The target is a nuclear transport factor 2 family protein from Mycobacterium.

Target sequence: MPQTAADPPKSDEDQIREVLSGVVEAYNNADFNKYVSYFCPSERSGLGDVSQLRQNRSDTGRLSFDDISIDVTGDTAKVTATATVENEDEPDTQTVDFVKEDGRWMMLLFEDKCSA

Starting nanobody sequence: EVQLVESGGGLVQPGGSLRLSCAASGFTHSYKYMSWVRQAPGKGLEWIGRINNLGIIIYNPSLKSLVTISRDNSKNTLYLQMNSLRAEDTATYYCARNDDDDSRSYYFDADYWGQGTTVTVSS

Structure prediction before any mutation:
Amino acid sequence: MPQTAADPPKSDEDQIREVLSGVVEAYNNADFNKYVSYFCPSERSGLGDVSQLRQNRSDTGRLSFDDISIDVTGDTAKVTATATVENEDEPDTQTVDFVKEDGRWMMLLFEDKCSA
Amino acid sequence: EVQLVESGGGLVQPGGSLRLSCAASGFTHSYKYMSWVRQAPGKGLEWIGRINNLGIIIYNPSLKSLVTISRDNSKNTLYLQMNSLRAEDTATYYCARNDDDDSRSYYFDADYWGQGTTVTVSS
């Protein structure tokens, strides 16, 4: 009888969806350590501190994404999603870059390279 | 036509606070990476912080305790809140829009700049 003791390895798309969900949860809870961990190392020193994250979160209200589309090319990806924050009237469609390094997908928003 | 107009500068005492505004027109600013930059008299440009199209902000680590970036998408306006100001924060403050392909670190050039607003911190 075949066993299902191990699921197949997650696709790149599934891994990216988990990172995106994690960063949104960390943002919404103002969990600074988790929040910065989802970003490429090159970006982390500039993400402010916990008090700035709390202020940004308070200003926007809760963040959510809908209509997520992921386009993976090798070790990079572009994620397009409709972003909604509680304190804005209209959703926005936004694109976020992801980079895979050492088997881990991370967000790259401001810098050209993921490694510091 | 793309325009960025900074305002809110002026004379402030040390320890004081100011909120600068950057009104954008000719584009929807929340679809672009936007930056605050300053230039003290006789000095080069110093990046203050950047906000991406999701509203996520990254700060210059040496300035992060001084400033807070925010935006009001209904007014297409970016803000820079500055607190505990010091004489060394005297500068012209600019907002800027990054170009369409500037996700890489070698391409920090902004394609549009405001005219700037001057902050003078003096007793």

All structures and outcomes here are computed predictions, and none has been confirmed by experiment.

## Mutant 1: positions 50 and 104

Changing the binder's R to Y at position 50 and R to S at position 104 reduces predicted binding. In the starting sequence, which remains the working design, R50 of CDR2 rests against target F110, and R104 of CDR3 forms a salt bridge with target D112. The mutant cannot be placed reliably on the target. Losing the charge pair may contribute, but neither substitution is tested alone.

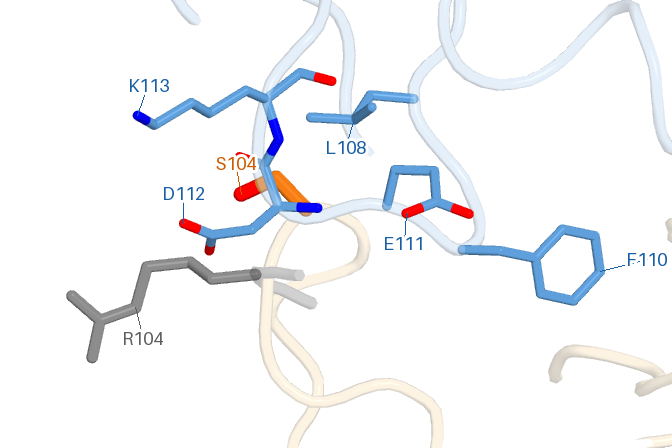
R to S at position 104, overlaid on the earlier pose near target F110, E111 and D112, with the old side chain gray, the new one orange and target residues blue. Dashes in these pictures mark polar contacts in a single prediction; the text follows the consensus of the predictions, so the two can differ.

## Mutant 2: positions 31 and 53

With Y to S at position 31 and N to Q at position 53, the ranking hardly moves. Serine gives up the CDR1 tyrosine's contact with target D92, while glutamine keeps both the packing and the backbone hydrogen bond to target Q94. The ring at position 31 seems dispensable here.

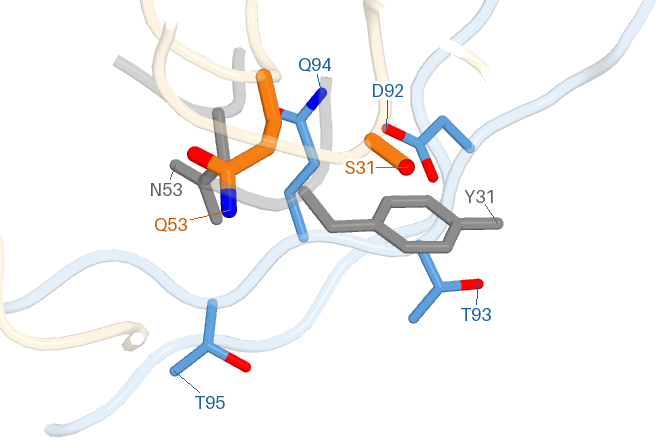
Y to S at position 31 and N to Q at position 53, beside target D92 and Q94.

## Mutant 3: positions 31 and 53

Y to N at position 31 and N to L at position 53 leave predicted binding essentially unchanged. Binder N31 only grazes target D92, and L53 lies against target Q94 without the earlier hydrogen bond. That bond is apparently not essential.

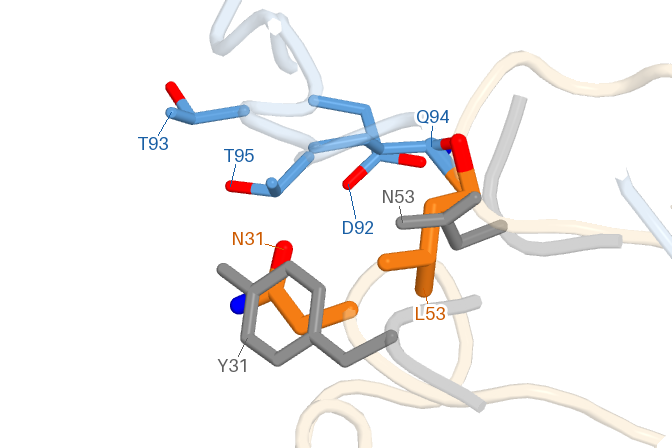
Y to N at position 31 and N to L at position 53, beside target D92 and Q94.

## Mutant 4: position 33

Y to W at position 33 comes out about level with the working design. The tyrosine has no lasting partner, whereas the larger tryptophan reaches target F110. The binder shifts, and its N53 gains a hydrogen bond to the backbone of target T93. Added contacts do not necessarily raise the ranking.

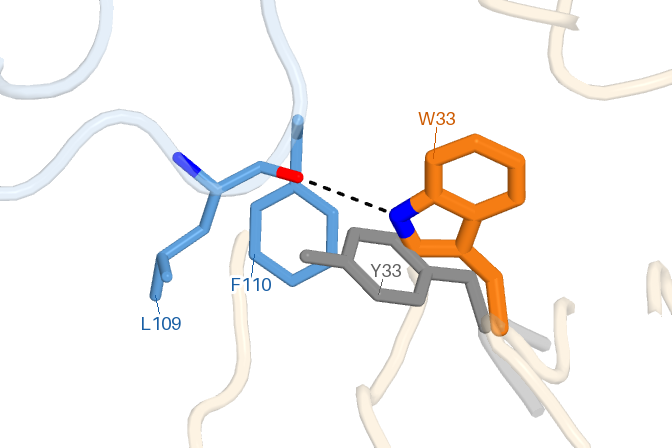
Y to W at position 33, with target L109 and F110.

## Mutant 5: positions 33 and 58

Combining Y to A at position 33 with I to L at position 58 makes little difference to the prediction. Neither residue at 33 steadily engages the target. Leucine at 58 keeps target G46 and trades target L47 for F110, plausibly an even exchange of hydrophobic partners.

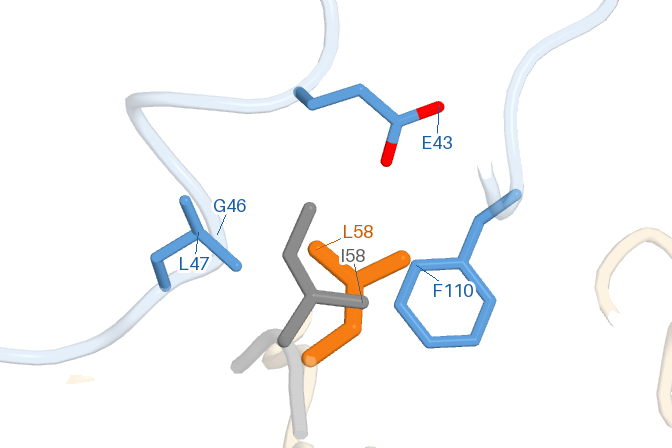
I to L at position 58, among target G46, L47 and F110.

## Mutant 6: positions 53 and 58

The mutant with N to S at position 53 and I to P at position 58 ranks about the same. Serine still hydrogen-bonds to target Q94 and also meets target D92. Proline only skims target G46 and F110, so either close packing at 58 matters little or the serine compensates.

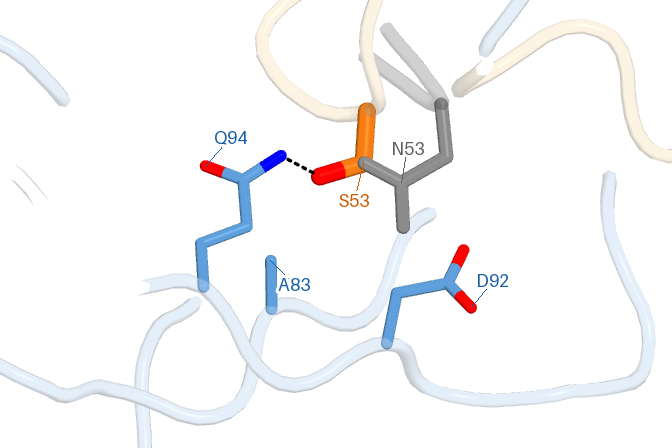
N to S at position 53 near target D92 and Q94, with the old binder overlaid on the new pose.

## Mutant 7: positions 52 and 59

N to F at position 52, together with Y to D at position 59, ranks lower. Binder N52 lightly contacts target L109, while Y59 lies against target G48 and Q52 and shares a backbone-to-backbone hydrogen bond with G46. No dependable pose emerges for the mutant. A short, charged aspartate may replace the ring poorly, or phenylalanine may crowd the interface.

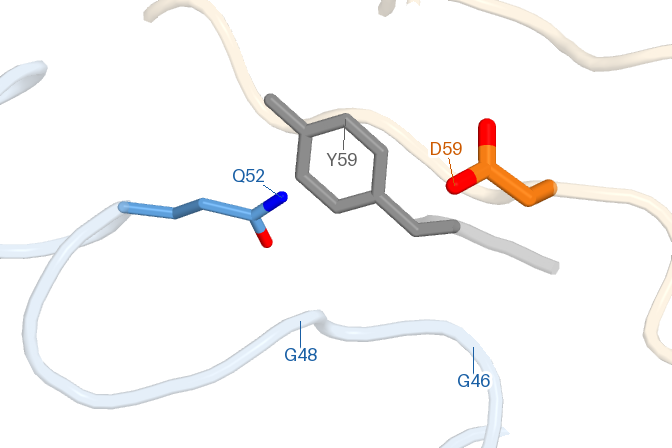
Y to D at position 59, with target G46, G48 and Q52.

## Mutant 8: positions 59 and 102

After Y to H at position 59 and D to G at position 102, predicted binding is reduced and the binder's placement is uncertain. Its D102 has no stable target contact to lose, which points toward the loss of tyrosine packing on target G48 and Q52. However, glycine could also loosen CDR3.

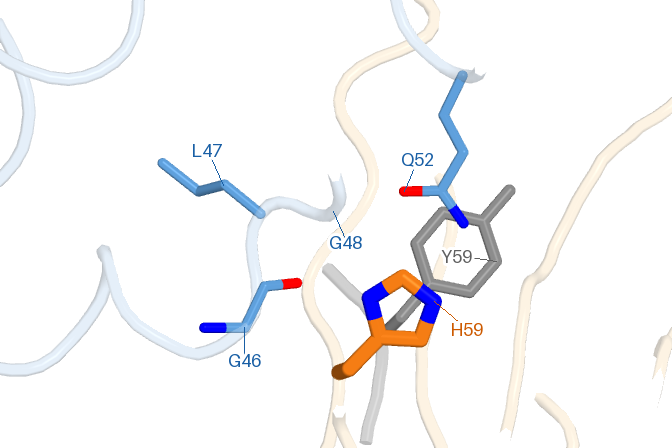
Y to H at position 59, with target G46, L47, G48 and Q52.

## Mutant 9: position 33

Y to K at position 33 neither gains nor loses appreciably in the prediction. Lysine merely brushes target Q94, replacing a tyrosine with no regular contact. In the starting sequence, still the working design, this position tolerates aromatic, small and charged side chains.

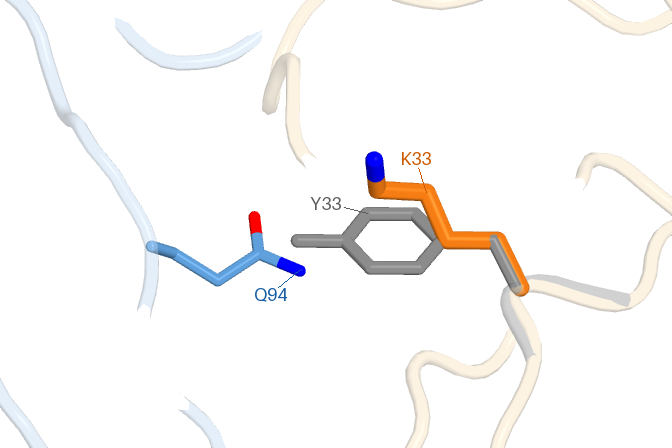
Y to K at position 33 near target Q94, with the old binder overlaid on the new pose.

## Mutant 10: positions 55 and 106

G to A at position 55 and Y to S at position 106 greatly improve predicted binding, and both enter the working design. Where glycine hardly meets target N56, A55 makes a backbone hydrogen bond to it. S106 drops the tyrosine's faint contact with target D112.

Elsewhere, binder Y31 hydrogen-bonds to the backbone of target E90, N53 to target D92, and I56 settles against target F110. Alanine may steady CDR2 by restricting its backbone, though the gain belongs to the pair.

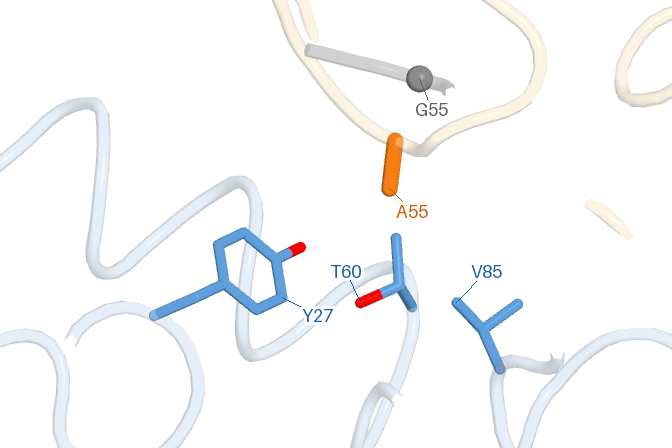
G to A at position 55, with target Y27, T60 and V85.

## Mutant 11: positions 59 and 104

Y to S at position 59 plus R to Y at position 104 falls far behind in the prediction and yields no trustworthy pose. In the working design, Y59 contacts target G46 and Q52. Binder R104, although near the like-charged target K78, pairs with target D97 and lies along L109, F110 and E111. Removing the ring, the charge or both probably explains the drop.

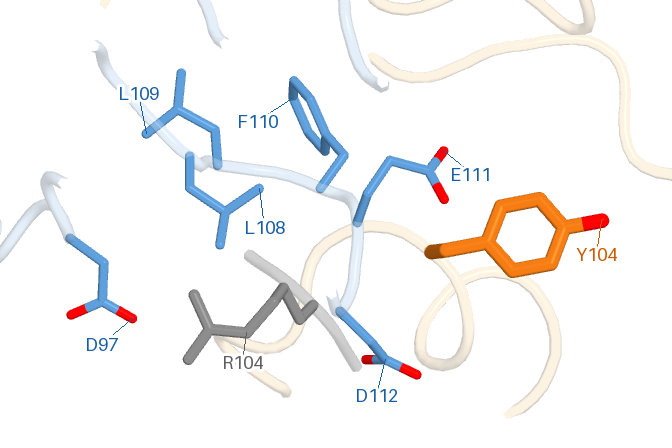
R to Y at position 104, overlaid on the earlier pose near target D97, L109, F110 and E111.

## Mutant 12: positions 33 and 55

With Y to T at position 33 and A to W at position 55, the mutant ranks higher and becomes the working design. Threonine loses a hydrogen bond that Y33 now makes to target Q94. Tryptophan retains the backbone bond to target N56 and nestles among target V23, Y27, Y35, L63 and F65. These aliphatic and aromatic residues form a pocket well suited to a broad, largely nonpolar indole ring.

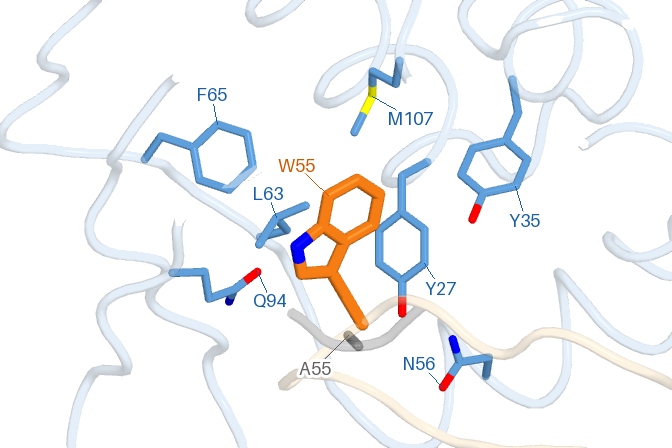
A to W at position 55, among target Y27, Y35, N56, L63 and F65.

## Mutant 13: position 55

On its own, W to A at position 55 sharply reduces predicted binding. Alanine keeps the backbone bond to target N56 and touches target T60, but cannot reach the pocket lining. This isolates the tryptophan's contribution and suggests that filling the pocket is its main role.

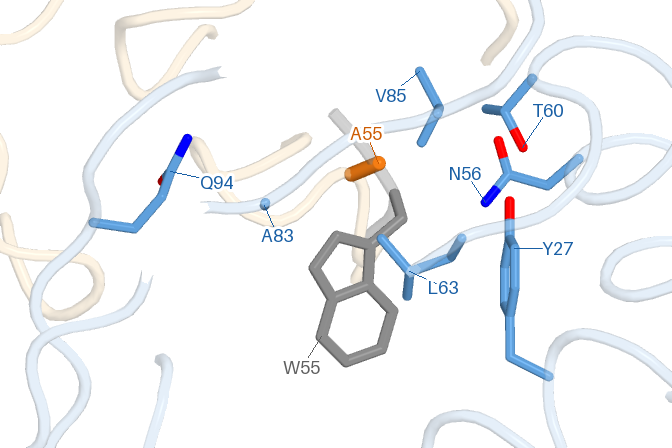
W to A at position 55, with target Y27, N56, T60 and L63.

## Mutant 14: positions 55 and 58

Pairing W to A at position 55 with I to K at position 58 ranks far lower. Lysine keeps the isoleucine's contacts with target G46 and F110 and adds salt bridges to target E43 and E111. Alanine, however, vacates the pocket and loses the bond to target N56. The new charge pairs apparently cannot make up for this.

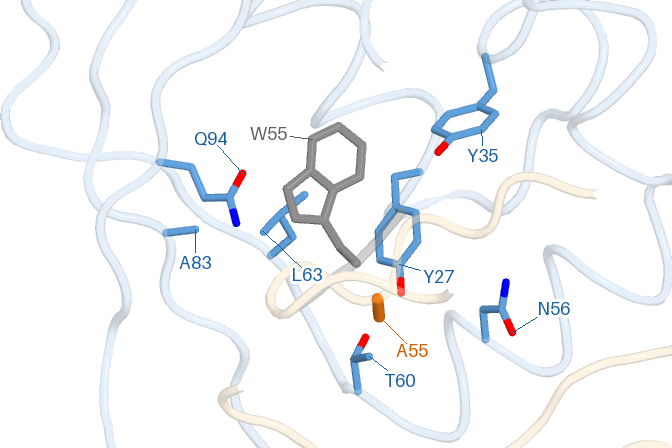
W to A at position 55, with target Y27, Y35, N56 and T60.

## Mutant 15: positions 30 and 58

For S to A at position 30 and I to R at position 58, predicted binding is about unchanged. Arginine forms salt bridges with target E43 and E111, while alanine forfeits a hydrogen bond to target E88. The pose shifts, moving binder Y31 from target E90 and D92 to T93 and Q94. Gains and losses may cancel, and neither substitution is kept.

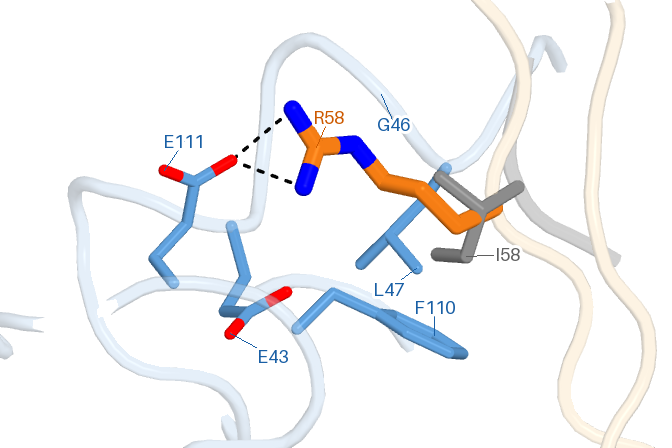
I to R at position 58, near target E43, F110 and E111.

## Mutant 16: positions 55 and 108

W to A at position 55 with F to L at position 108 comes out far behind in the prediction. Binder position 108 has no persistent target contact before or after. Alanine preserves the backbone bond to target N56 but empties the pocket, which probably suffices to explain the result, given mutant 13.

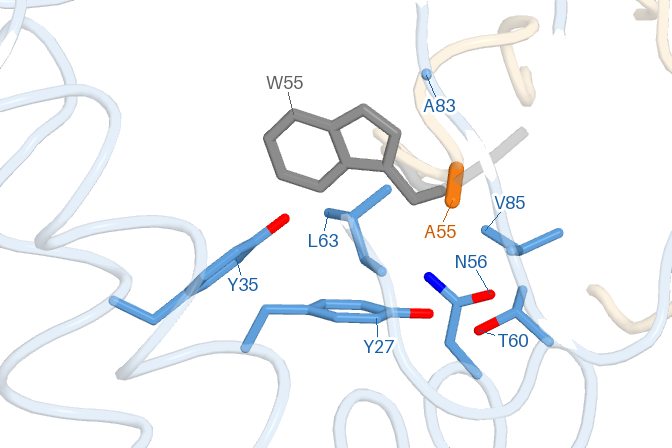
W to A at position 55, with target Y27, Y35, L63 and V85.

## Mutant 17: position 55

W to G at position 55 ranks far lower, with no convincing placement on the target. Glycine has no side chain to offer the pocket and may make CDR2 more flexible. The starting sequence does dock with G55, so the uncertain pose likely also depends on residues elsewhere.

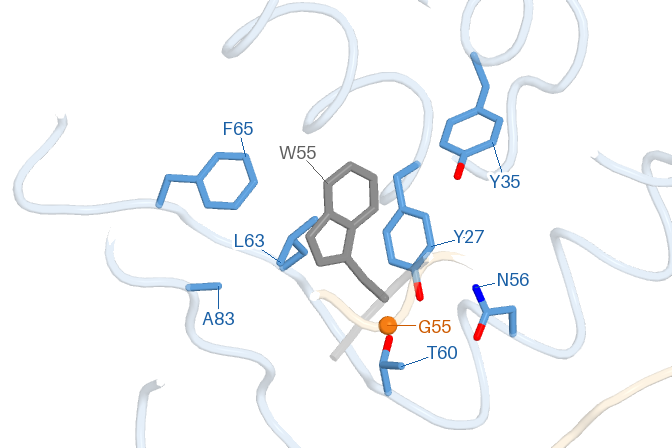
W to G at position 55, among target Y27, Y35, L63 and F65.

## Mutant 18: position 33

T to Y at position 33 comes out far ahead in the prediction and is carried forward. Threonine has no steady partner, and the restored tyrosine only brushes target Q94. Binder R104 gains packing against target F110, while S30 and Y31 lose hydrogen bonds to target E88 and E90, respectively. These contacts do not explain so large a gain.

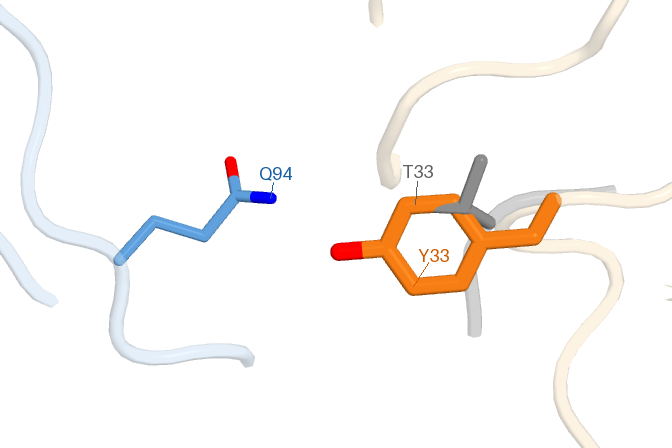
T to Y at position 33, beside target Q94.

## What the predictions favor

Mutant 18 is the best design overall and ranks far above the start. It differs by G to W at position 55 and Y to S at position 106, and its interface is predicted with confidence.

Final sequence: EVQLVESGGGLVQPGGSLRLSCAASGFTHSYKYMSWVRQAPGKGLEWIGRINNLWIIIYNPSLKSLVTISRDNSKNTLYLQMNSLRAEDTATYYCARNDDDDSRSSYFDADYWGQGTTVTVSS

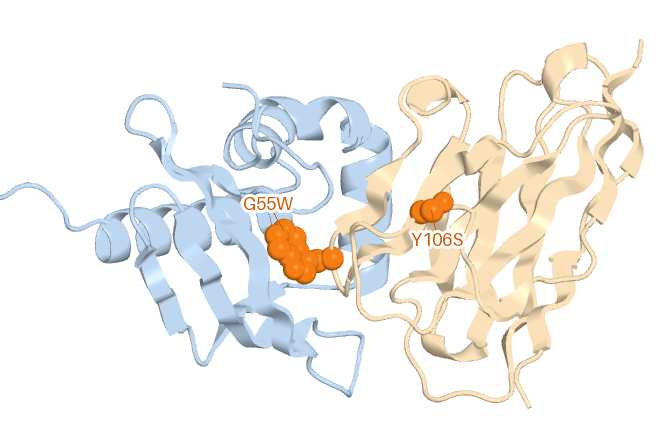
The final complex, with the target pale blue, the binder pale orange and side chains that differ from the start as orange spheres.

The predictions favor an interface centered on CDR2, with tryptophan at binder position 55 filling the pocket of target V23, Y27, Y35, L63 and F65. Hydrophobic neighbors, never varied here, extend the patch: L54 meets target A83 and V85, and I56 meets target F39 and L109.

They also favor keeping binder Y59 against target Q52, and a positive R104 near target D97, although both were only changed alongside other positions. With W55 present, tyrosine is strongly preferred to threonine at 33. Binder positions 31, 53 and 58 appear more permissive, and the separate effect of S106 is unknown.

The clearest thing to avoid is a small residue at position 55, whose predicted cost remains large even when new salt bridges form nearby.